Student: The site on this bacterial protein, a transcription regulator PadR N-terminal domain-containing protein, mixes tyrosine rings and small nonpolar patches with exposed backbone and charged side chains. How does a helical minibinder cover the greasy parts while satisfying the polar ones?

The target is: MTLRHSLLSVLTLGPAYGYQLHAEVVERTRRDAPLNVGQVYSTLDRLRRDGLVEDAGSTPDNLPLYQLTDAGTIEARMHLTEPDLADWHEMVERVLLAMSLPGNHLDTLLANYRMLWAPREGASAEIADPSGGAAQASAAHAQRLLRSAALAWLDSLPAIDPWPLRTDRRRRGRRAADTSAAAHGSSR

The starting binder is: GPELIRLMLRGDALLERGASPEEMEAFYRELRAFIRDLEARARTDEERHEVANAKHYLKWIEAEAAQ

Predicted structure:
Amino acid sequence: MTLRHSLLSVLTLGPAYGYQLHAEVVERTRRDAPLNVGQVYSTLDRLRRDGLVEDAGSTPDNLPLYQLTDAGTIEARMHLTEPDLADWHEMVERVLLAMSLPGNHLDTLLANYRMLWAPREGASAEIADPSGGAAQASAAHAQRLLRSAALAWLDSLPAIDPWPLRTDRRRRGRRAADTSAAAHGSSR
Amino acid sequence: GPELIRLMLRGDALLERGASPEEMEAFYRELRAFIRDLEARARTDEERHEVANAKHYLKWIEAEAAQ
Repeated sequence: MTLRHSLLSVLTLGPAYGYQLHAEVVERTRRDAPLNVGQVYSTLDRLRRDGLVEDAGSTPDNLPLYQLTDAGTIEARMHLTEPDLADWHEMVERVLLAMSLPGNHLDTLLANYRMLWAPREGASAEIADPSGGAAQASAAHAQRLLRSAALAWLDSLPAIDPWPLRTDRRRRGRRAADTSAAAHGSSR
Repeated sequence: GPELIRLMLRGDALLERGASPEEMEAFYRELRAFIRDLEARARTDEERHEVANAKHYLKWIEAEAAQ
């Protein structure tokens, strides 16, 4: 679910190709774990079948471009404002992604996350079972700590400037060193 | 096409479980062979786009596994 919405959200910036979308999602969500490229292409294929993404021609280098349909644009805007559940990793990725994109959706997203993390009576799955008393108390304590951390993090977010799709890749300068040393030494 | 997607997802799974260098190298040989066959048979723009995507995937997974 998160990757589906991340791809839709990035595509609000304009047409992009699959490798570009992978790099953009990684950069904009600041994720710790690597995002696998096969998952990106699999998700794009599914989004196309669902009518949320469509082909948008190709780059001069013959890379296929993808763009949002009208339905995809609607879903992307919902994702940028309306989180489904209180999940730490999803929240961090979604909020950072939203901060990187232009528009006036961020305040709504933050308010909705504060509501999802707010303490509430009887909403959690509190399960009474014979073996679960201490384990249930430990789980409840872990959840209280996580809730407190999430609310504090939401209150600590810096202002950043959003940025457009990047077409520039690091491809210059480094390969000029192909004339460097013939061995692994630093002599060139 | 669905074959390329399945191959990419298999490559992803190998990465996630920390597959050995030998398993990864066998996968690269299989993927290179797939790309060569796909490129030799490509006739439409859609088929050529699939070749481009497969080449980019190979470049990515080789770099990622080397980290």

Tutor: We can follow that swap by swap, comparing each trial with the parent sequence, meaning the best design so far. All structures and outcomes here are computed, and none has been measured.

Student: The first trial is W60K+I61V, in binder helix 3. W60 rests against target N36 and V37, while I61 has no steady contact. How does the pair change affinity?

Tutor: It probably raises it, and this becomes the parent sequence. The binder shifts, with K60 lying against target Y19 and V61 just grazing it. Binder A52 gains target P64, and binder D12 trades a hydrogen bond to the target backbone at Q39 for one at V37. The new seating may explain the gain, but neither swap can be credited alone.

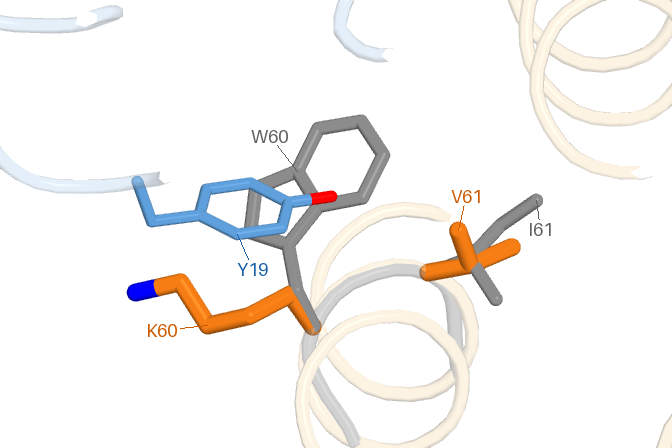
W60K+I61V near target Y19, with the old binder laid onto the new pose, old side chains gray, new ones orange and the target blue. Here and below, any dashes link polar atoms that lie close in one sampled model; some don't hold up in repeat predictions, and the text doesn't count them.

Student: Does A52S, at the helix 3 alanine now touching target P64, bind more tightly than the parent sequence?

Tutor: No, predicted binding is far weaker, and the binder has no reliable placement. A hydroxyl may be costly to bury against proline's nonpolar ring.

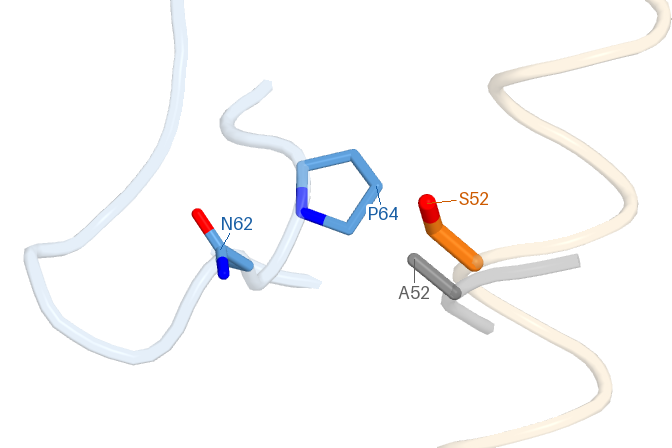
A52S beside target N62 and P64.

Student: In helix 1, E16 grazes target P34 and N36. In helix 3, N53 contacts target Y41 and P64 and hydrogen-bonds to Y66. Up, down or flat after E16L+N53F?

Tutor: Sharply down, in the prediction, with no dependable bound structure. Phenylalanine cannot keep that hydrogen bond and may crowd the site, though E16L could contribute too.

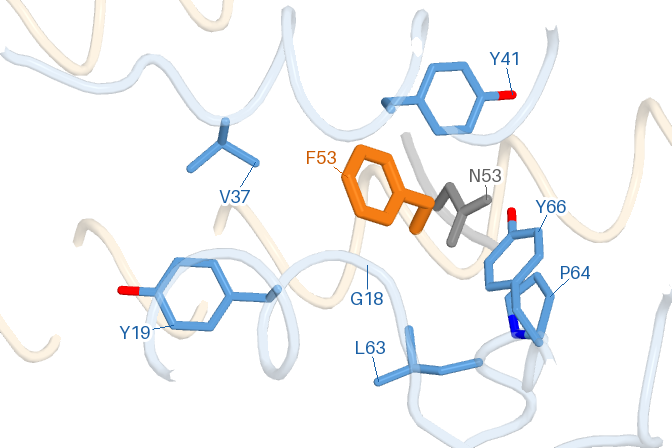
N53F among target residues including Y41, P64 and Y66.

Student: D12, in helix 1, touches target N36 and V37 and hydrogen-bonds to the backbone of V37 and G38. Which way does D12L move binding?

Tutor: Steeply downward, by computation, leaving the binder's position uncertain. A carboxylate can accept hydrogen bonds from backbone NH groups, which leucine would probably cover without satisfying.

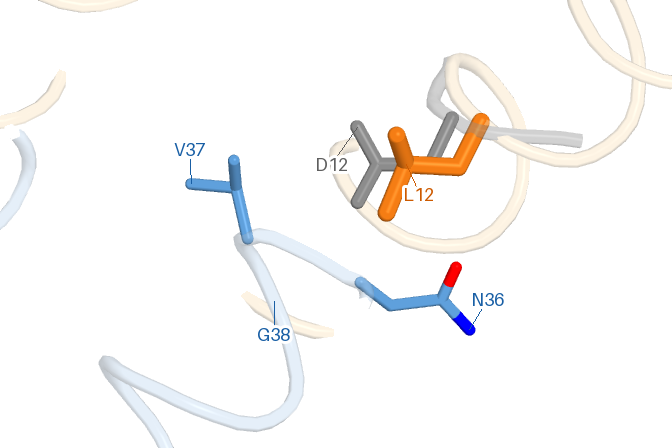
D12L laid onto the earlier design's pose, with target N36, V37 and G38.

Student: L9, also in helix 1, lies against target G38 and Q39. Does L9F tend to improve or spoil binding?

Tutor: It is predicted to improve it greatly, and F9 joins the parent sequence. It keeps both contacts, adds target N36 and forms a hydrogen bond with it involving backbone, although binder D12 loses its bond to target G38. A flat ring plausibly fits well over the surface that glycine leaves open.

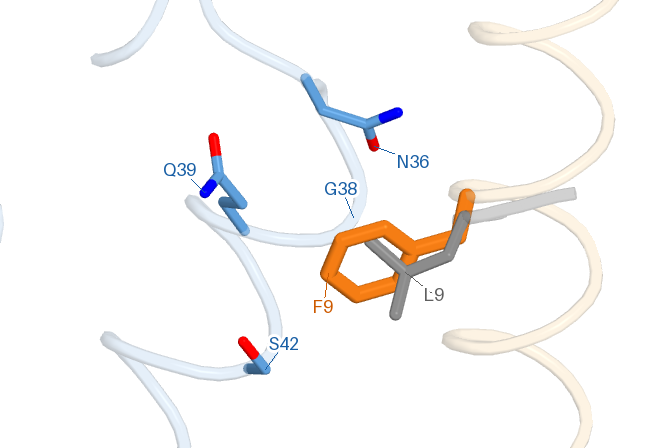
L9F with target N36, G38, Q39 and S42.

Student: P2, at the start of helix 1, has no lasting target contact. With P2E, would the binder hold on more firmly?

Tutor: No, it is expected to hold about as firmly as before. Glutamate finds no partner either, and the parent sequence stays.

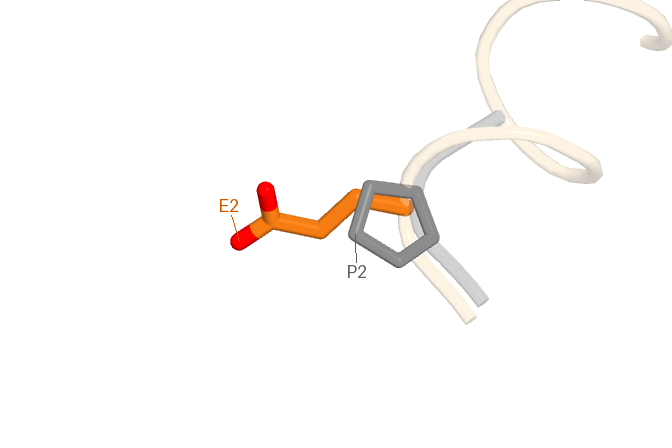
P2E, with no target residue close enough to draw.

Student: Y57, in helix 3, sits against target Y19 and V37. What does Y57H do to affinity?

Tutor: It probably lowers it a great deal, and no trustworthy complex emerges. The smaller, more polar histidine may cover that aromatic and aliphatic patch poorly.

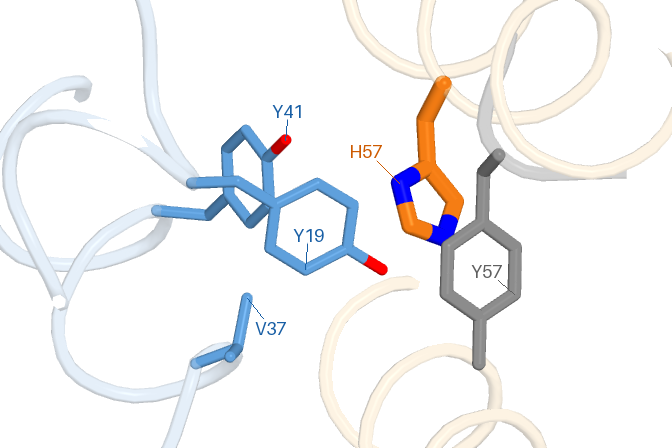
Y57H with target Y19, V37 and Y41.

Student: I5, in helix 1, contacts target Y41 and S42. Does I5V bind more tightly?

Tutor: No, modelled binding is weaker. Valine keeps both neighbours and even adds target G38, so the contacts alone don't explain it. Perhaps the shorter side chain fills the space less snugly.

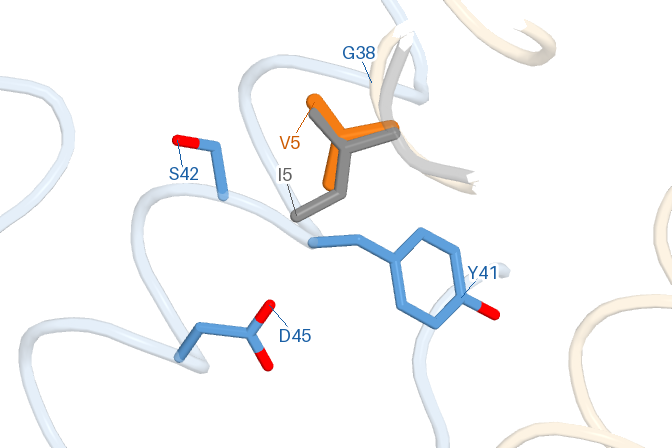
I5V with target G38, Y41, S42 and D45.

Student: The binder's D45, in helix 3, makes no steady contact. Is binding up, down or flat after D45K?

Tutor: Flat, as predicted. Lysine doesn't engage the target either, which is probably why reversing the charge matters so little.

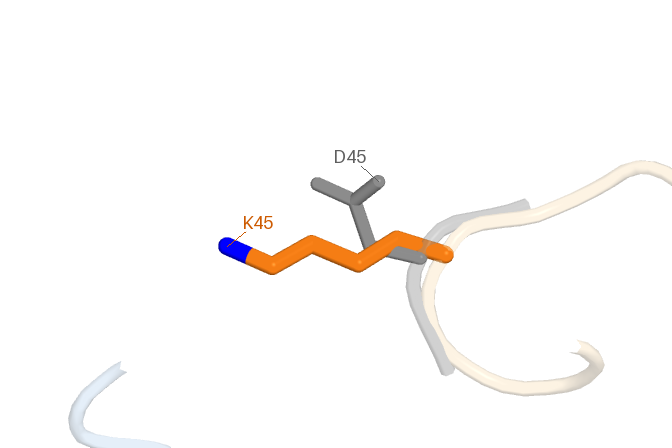
Binder D45K, with no target residue near enough to show.

Student: Next is N53V, at the asparagine that touches target Y41 and P64 and bonds to Y66. In which direction does binding move, if any?

Tutor: Downward: computed binding deteriorates. Valine still touches Y41 and P64 but cannot bond to Y66. Binder A52 and H56 lose target P64 and Y17 respectively, and new contacts from binder I5, M8 and H49 apparently don't compensate. The amide may help set the helix's position.

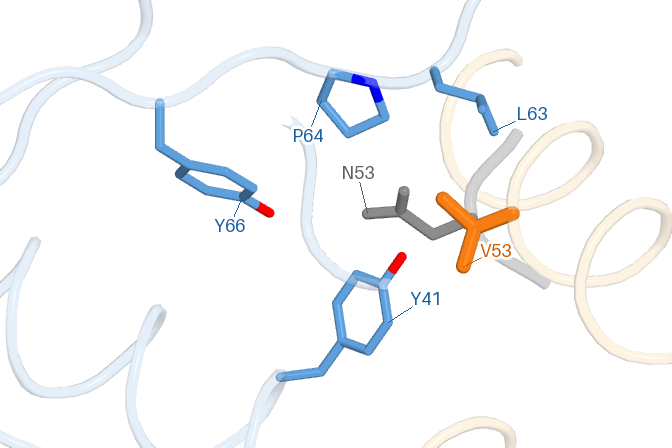
N53V with target Y41, L63, P64 and Y66.

Student: The binder's R48, in helix 3, has no regular partner on the target. Does R48L help or hurt?

Tutor: It seems to do neither in the prediction. Leucine also makes no steady contact, so its nonpolar surface presumably goes unused.

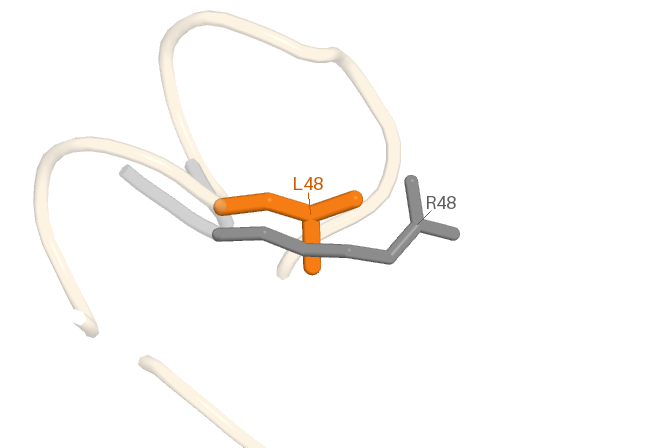
Binder R48L, with no target residue within drawing range.

Student: Binder E46, in helix 3, forms a salt bridge with the target's R48. Would E46D give a firmer hold?

Tutor: No, the expected hold is about the same. The shorter aspartate keeps the bridge, while sitting near the like charge of target D55. Either acid appears to serve, and E46 stays.

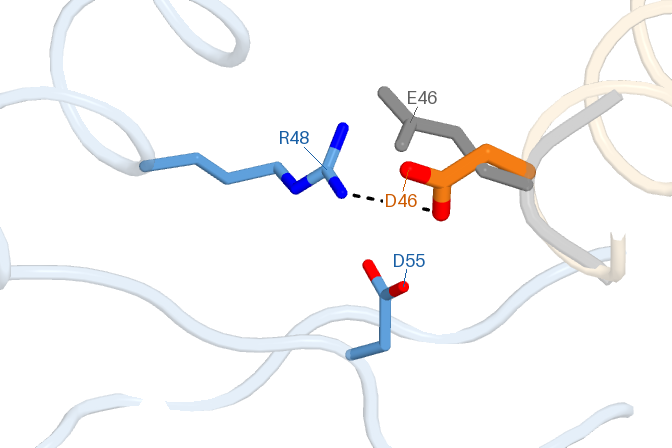
E46D with target R48 and D55.

Student: H49, in helix 3, leans on target P64. How does H49Q change affinity?

Tutor: It probably lowers it greatly. Glutamine still touches P64 and gains a hydrogen bond to target D55, but the bond between binder F9 and target N36 disappears. A ring against proline may seat the binder better, and a new hydrogen bond need not be a net gain.

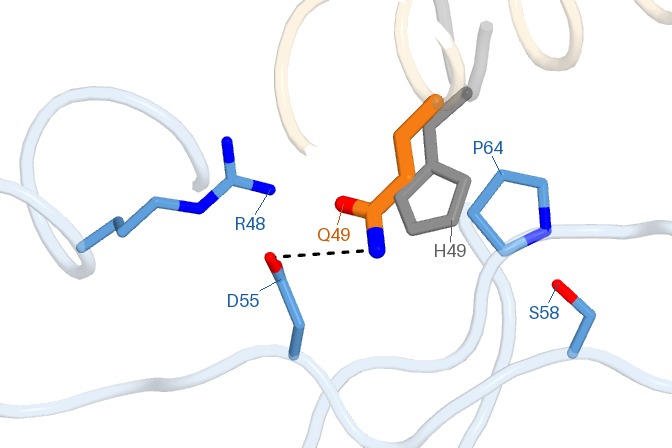
H49Q with target R48, D55, S58 and P64.

Student: Binder E16 now rests on target P34, and binder K60 on target Y19. Does E16A+K60W bind more tightly than the parent sequence?

Tutor: No, predicted binding is much weaker. A16 loses contact, while W60 touches target Y19 and V37. The binder shifts, regaining D12's bond to target G38 but losing those from F9 to target N36 and N53 to target Y66. Tryptophan's bulk, the trimmed glutamate or both could be responsible.

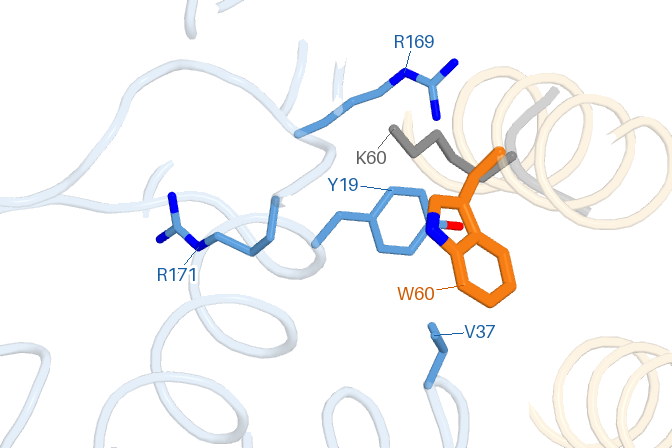
K60W with target Y19, V37, R169 and R171.

Student: E64, late in helix 3, lies against target R174 and forms a salt bridge with it. Up, down or flat for E64D?

Tutor: Flat, by computation. Aspartate loses the bridge and only brushes target Y19, suggesting that this pairing with a loop arginine contributes little.

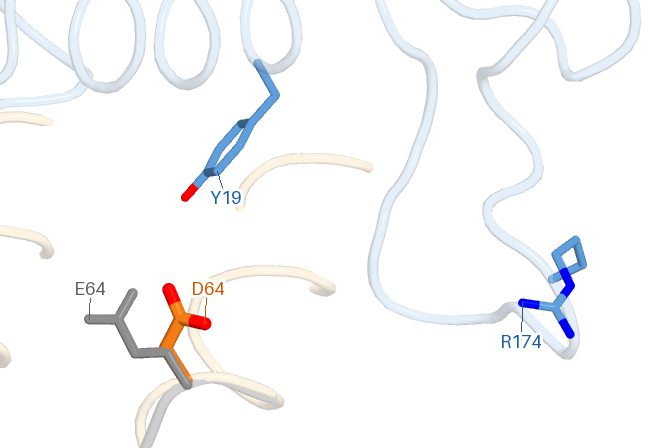
E64D with target Y19 and R174.

Student: Binder F9 covers target N36, G38 and Q39 and has that backbone hydrogen bond with N36. Which way does F9I take binding?

Tutor: Downward, in the model. Isoleucine keeps the bond but no longer reaches Q39, and losses elsewhere include binder N53's bond to target Y66. A branched side chain seems a poorer match here than a broad ring.

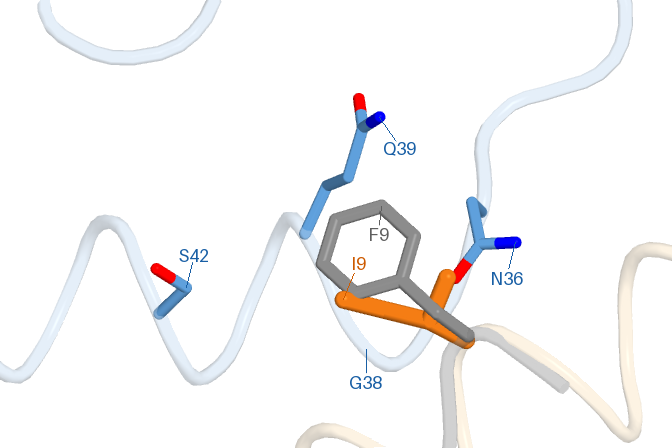
F9I with target N36, G38, Q39 and S42.

Student: F9Y+Y57H changes that same phenylalanine and the tyrosine against target Y19 and V37. Does it improve or spoil binding?

Tutor: It is predicted to spoil it badly, with no credible placement of the binder. Y57H does that alone, so this trial says little about F9Y.

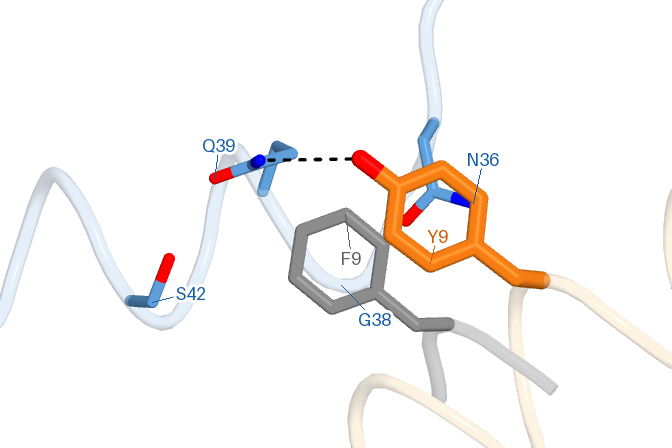
F9Y, from F9Y+Y57H, with target N36, G38, Q39 and S42.

Student: And F9Y+N53V, changing the ring over target N36, G38 and Q39 along with the amide bonded to target Y66? Would that hold more firmly?

Tutor: No, it is expected to hold far less firmly. Y9 keeps those neighbours but loses the N36 bond, V53 touches target Y41 and P64 without bonding to Y66, and binder Y57 loses target Y19. Since N53V alone costs less, the added hydroxyl probably does harm, at least in this combination.

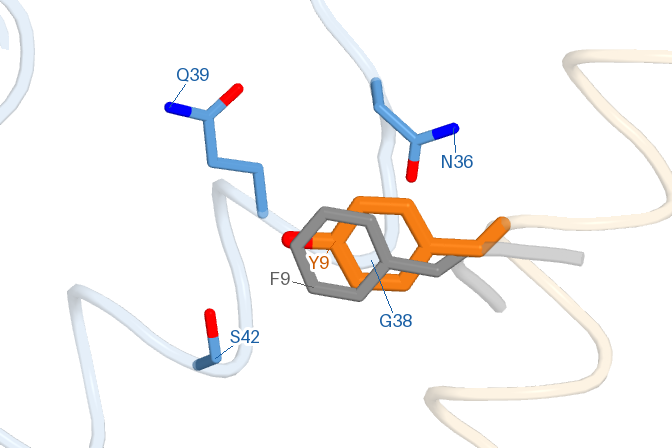
F9Y, from F9Y+N53V, with target N36, G38, Q39 and S42.

Student: Which design comes out best overall?

Tutor: The one carrying W60K+I61V+L9F, which has a confidently modelled interface and is predicted to bind far better than the start.

Its sequence is: GPELIRLMFRGDALLERGASPEEMEAFYRELRAFIRDLEARARTDEERHEVANAKHYLKKVEAEAAQ

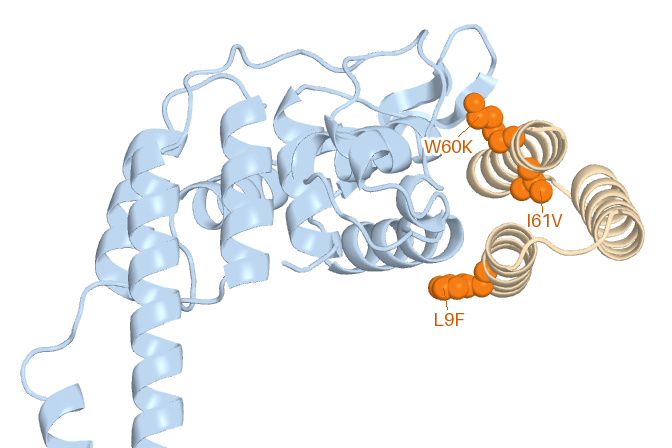
The final complex, with the target pale blue, the binder pale orange and the side chains changed by L9F, W60K and I61V as orange spheres.

Student: So what does this target want from a binder?

Tutor: On binder helix 1, the predictions favor phenylalanine at 9 over target N36, G38 and Q39, aspartate at 12 to bond with the target backbone, and isoleucine rather than valine at 5 against target Y41 and S42.

On helix 3, they favor H49 and a small nonpolar A52 around target P64, asparagine at 53 to bond with target Y66, and tyrosine at 57 against target Y19 and V37. K60 and V61 are favored as a pair. The swaps tried at binder positions 2, 45, 46, 48 and 64 make little predicted difference, even when a salt bridge is lost.

The predictions argue against making the hydrogen-bonding residues at 12 and 53 greasy, trimming the side chains at 5, 9 or 57, replacing the ring at 49 with glutamine, and adding a hydroxyl at 52 or, less certainly, at 9.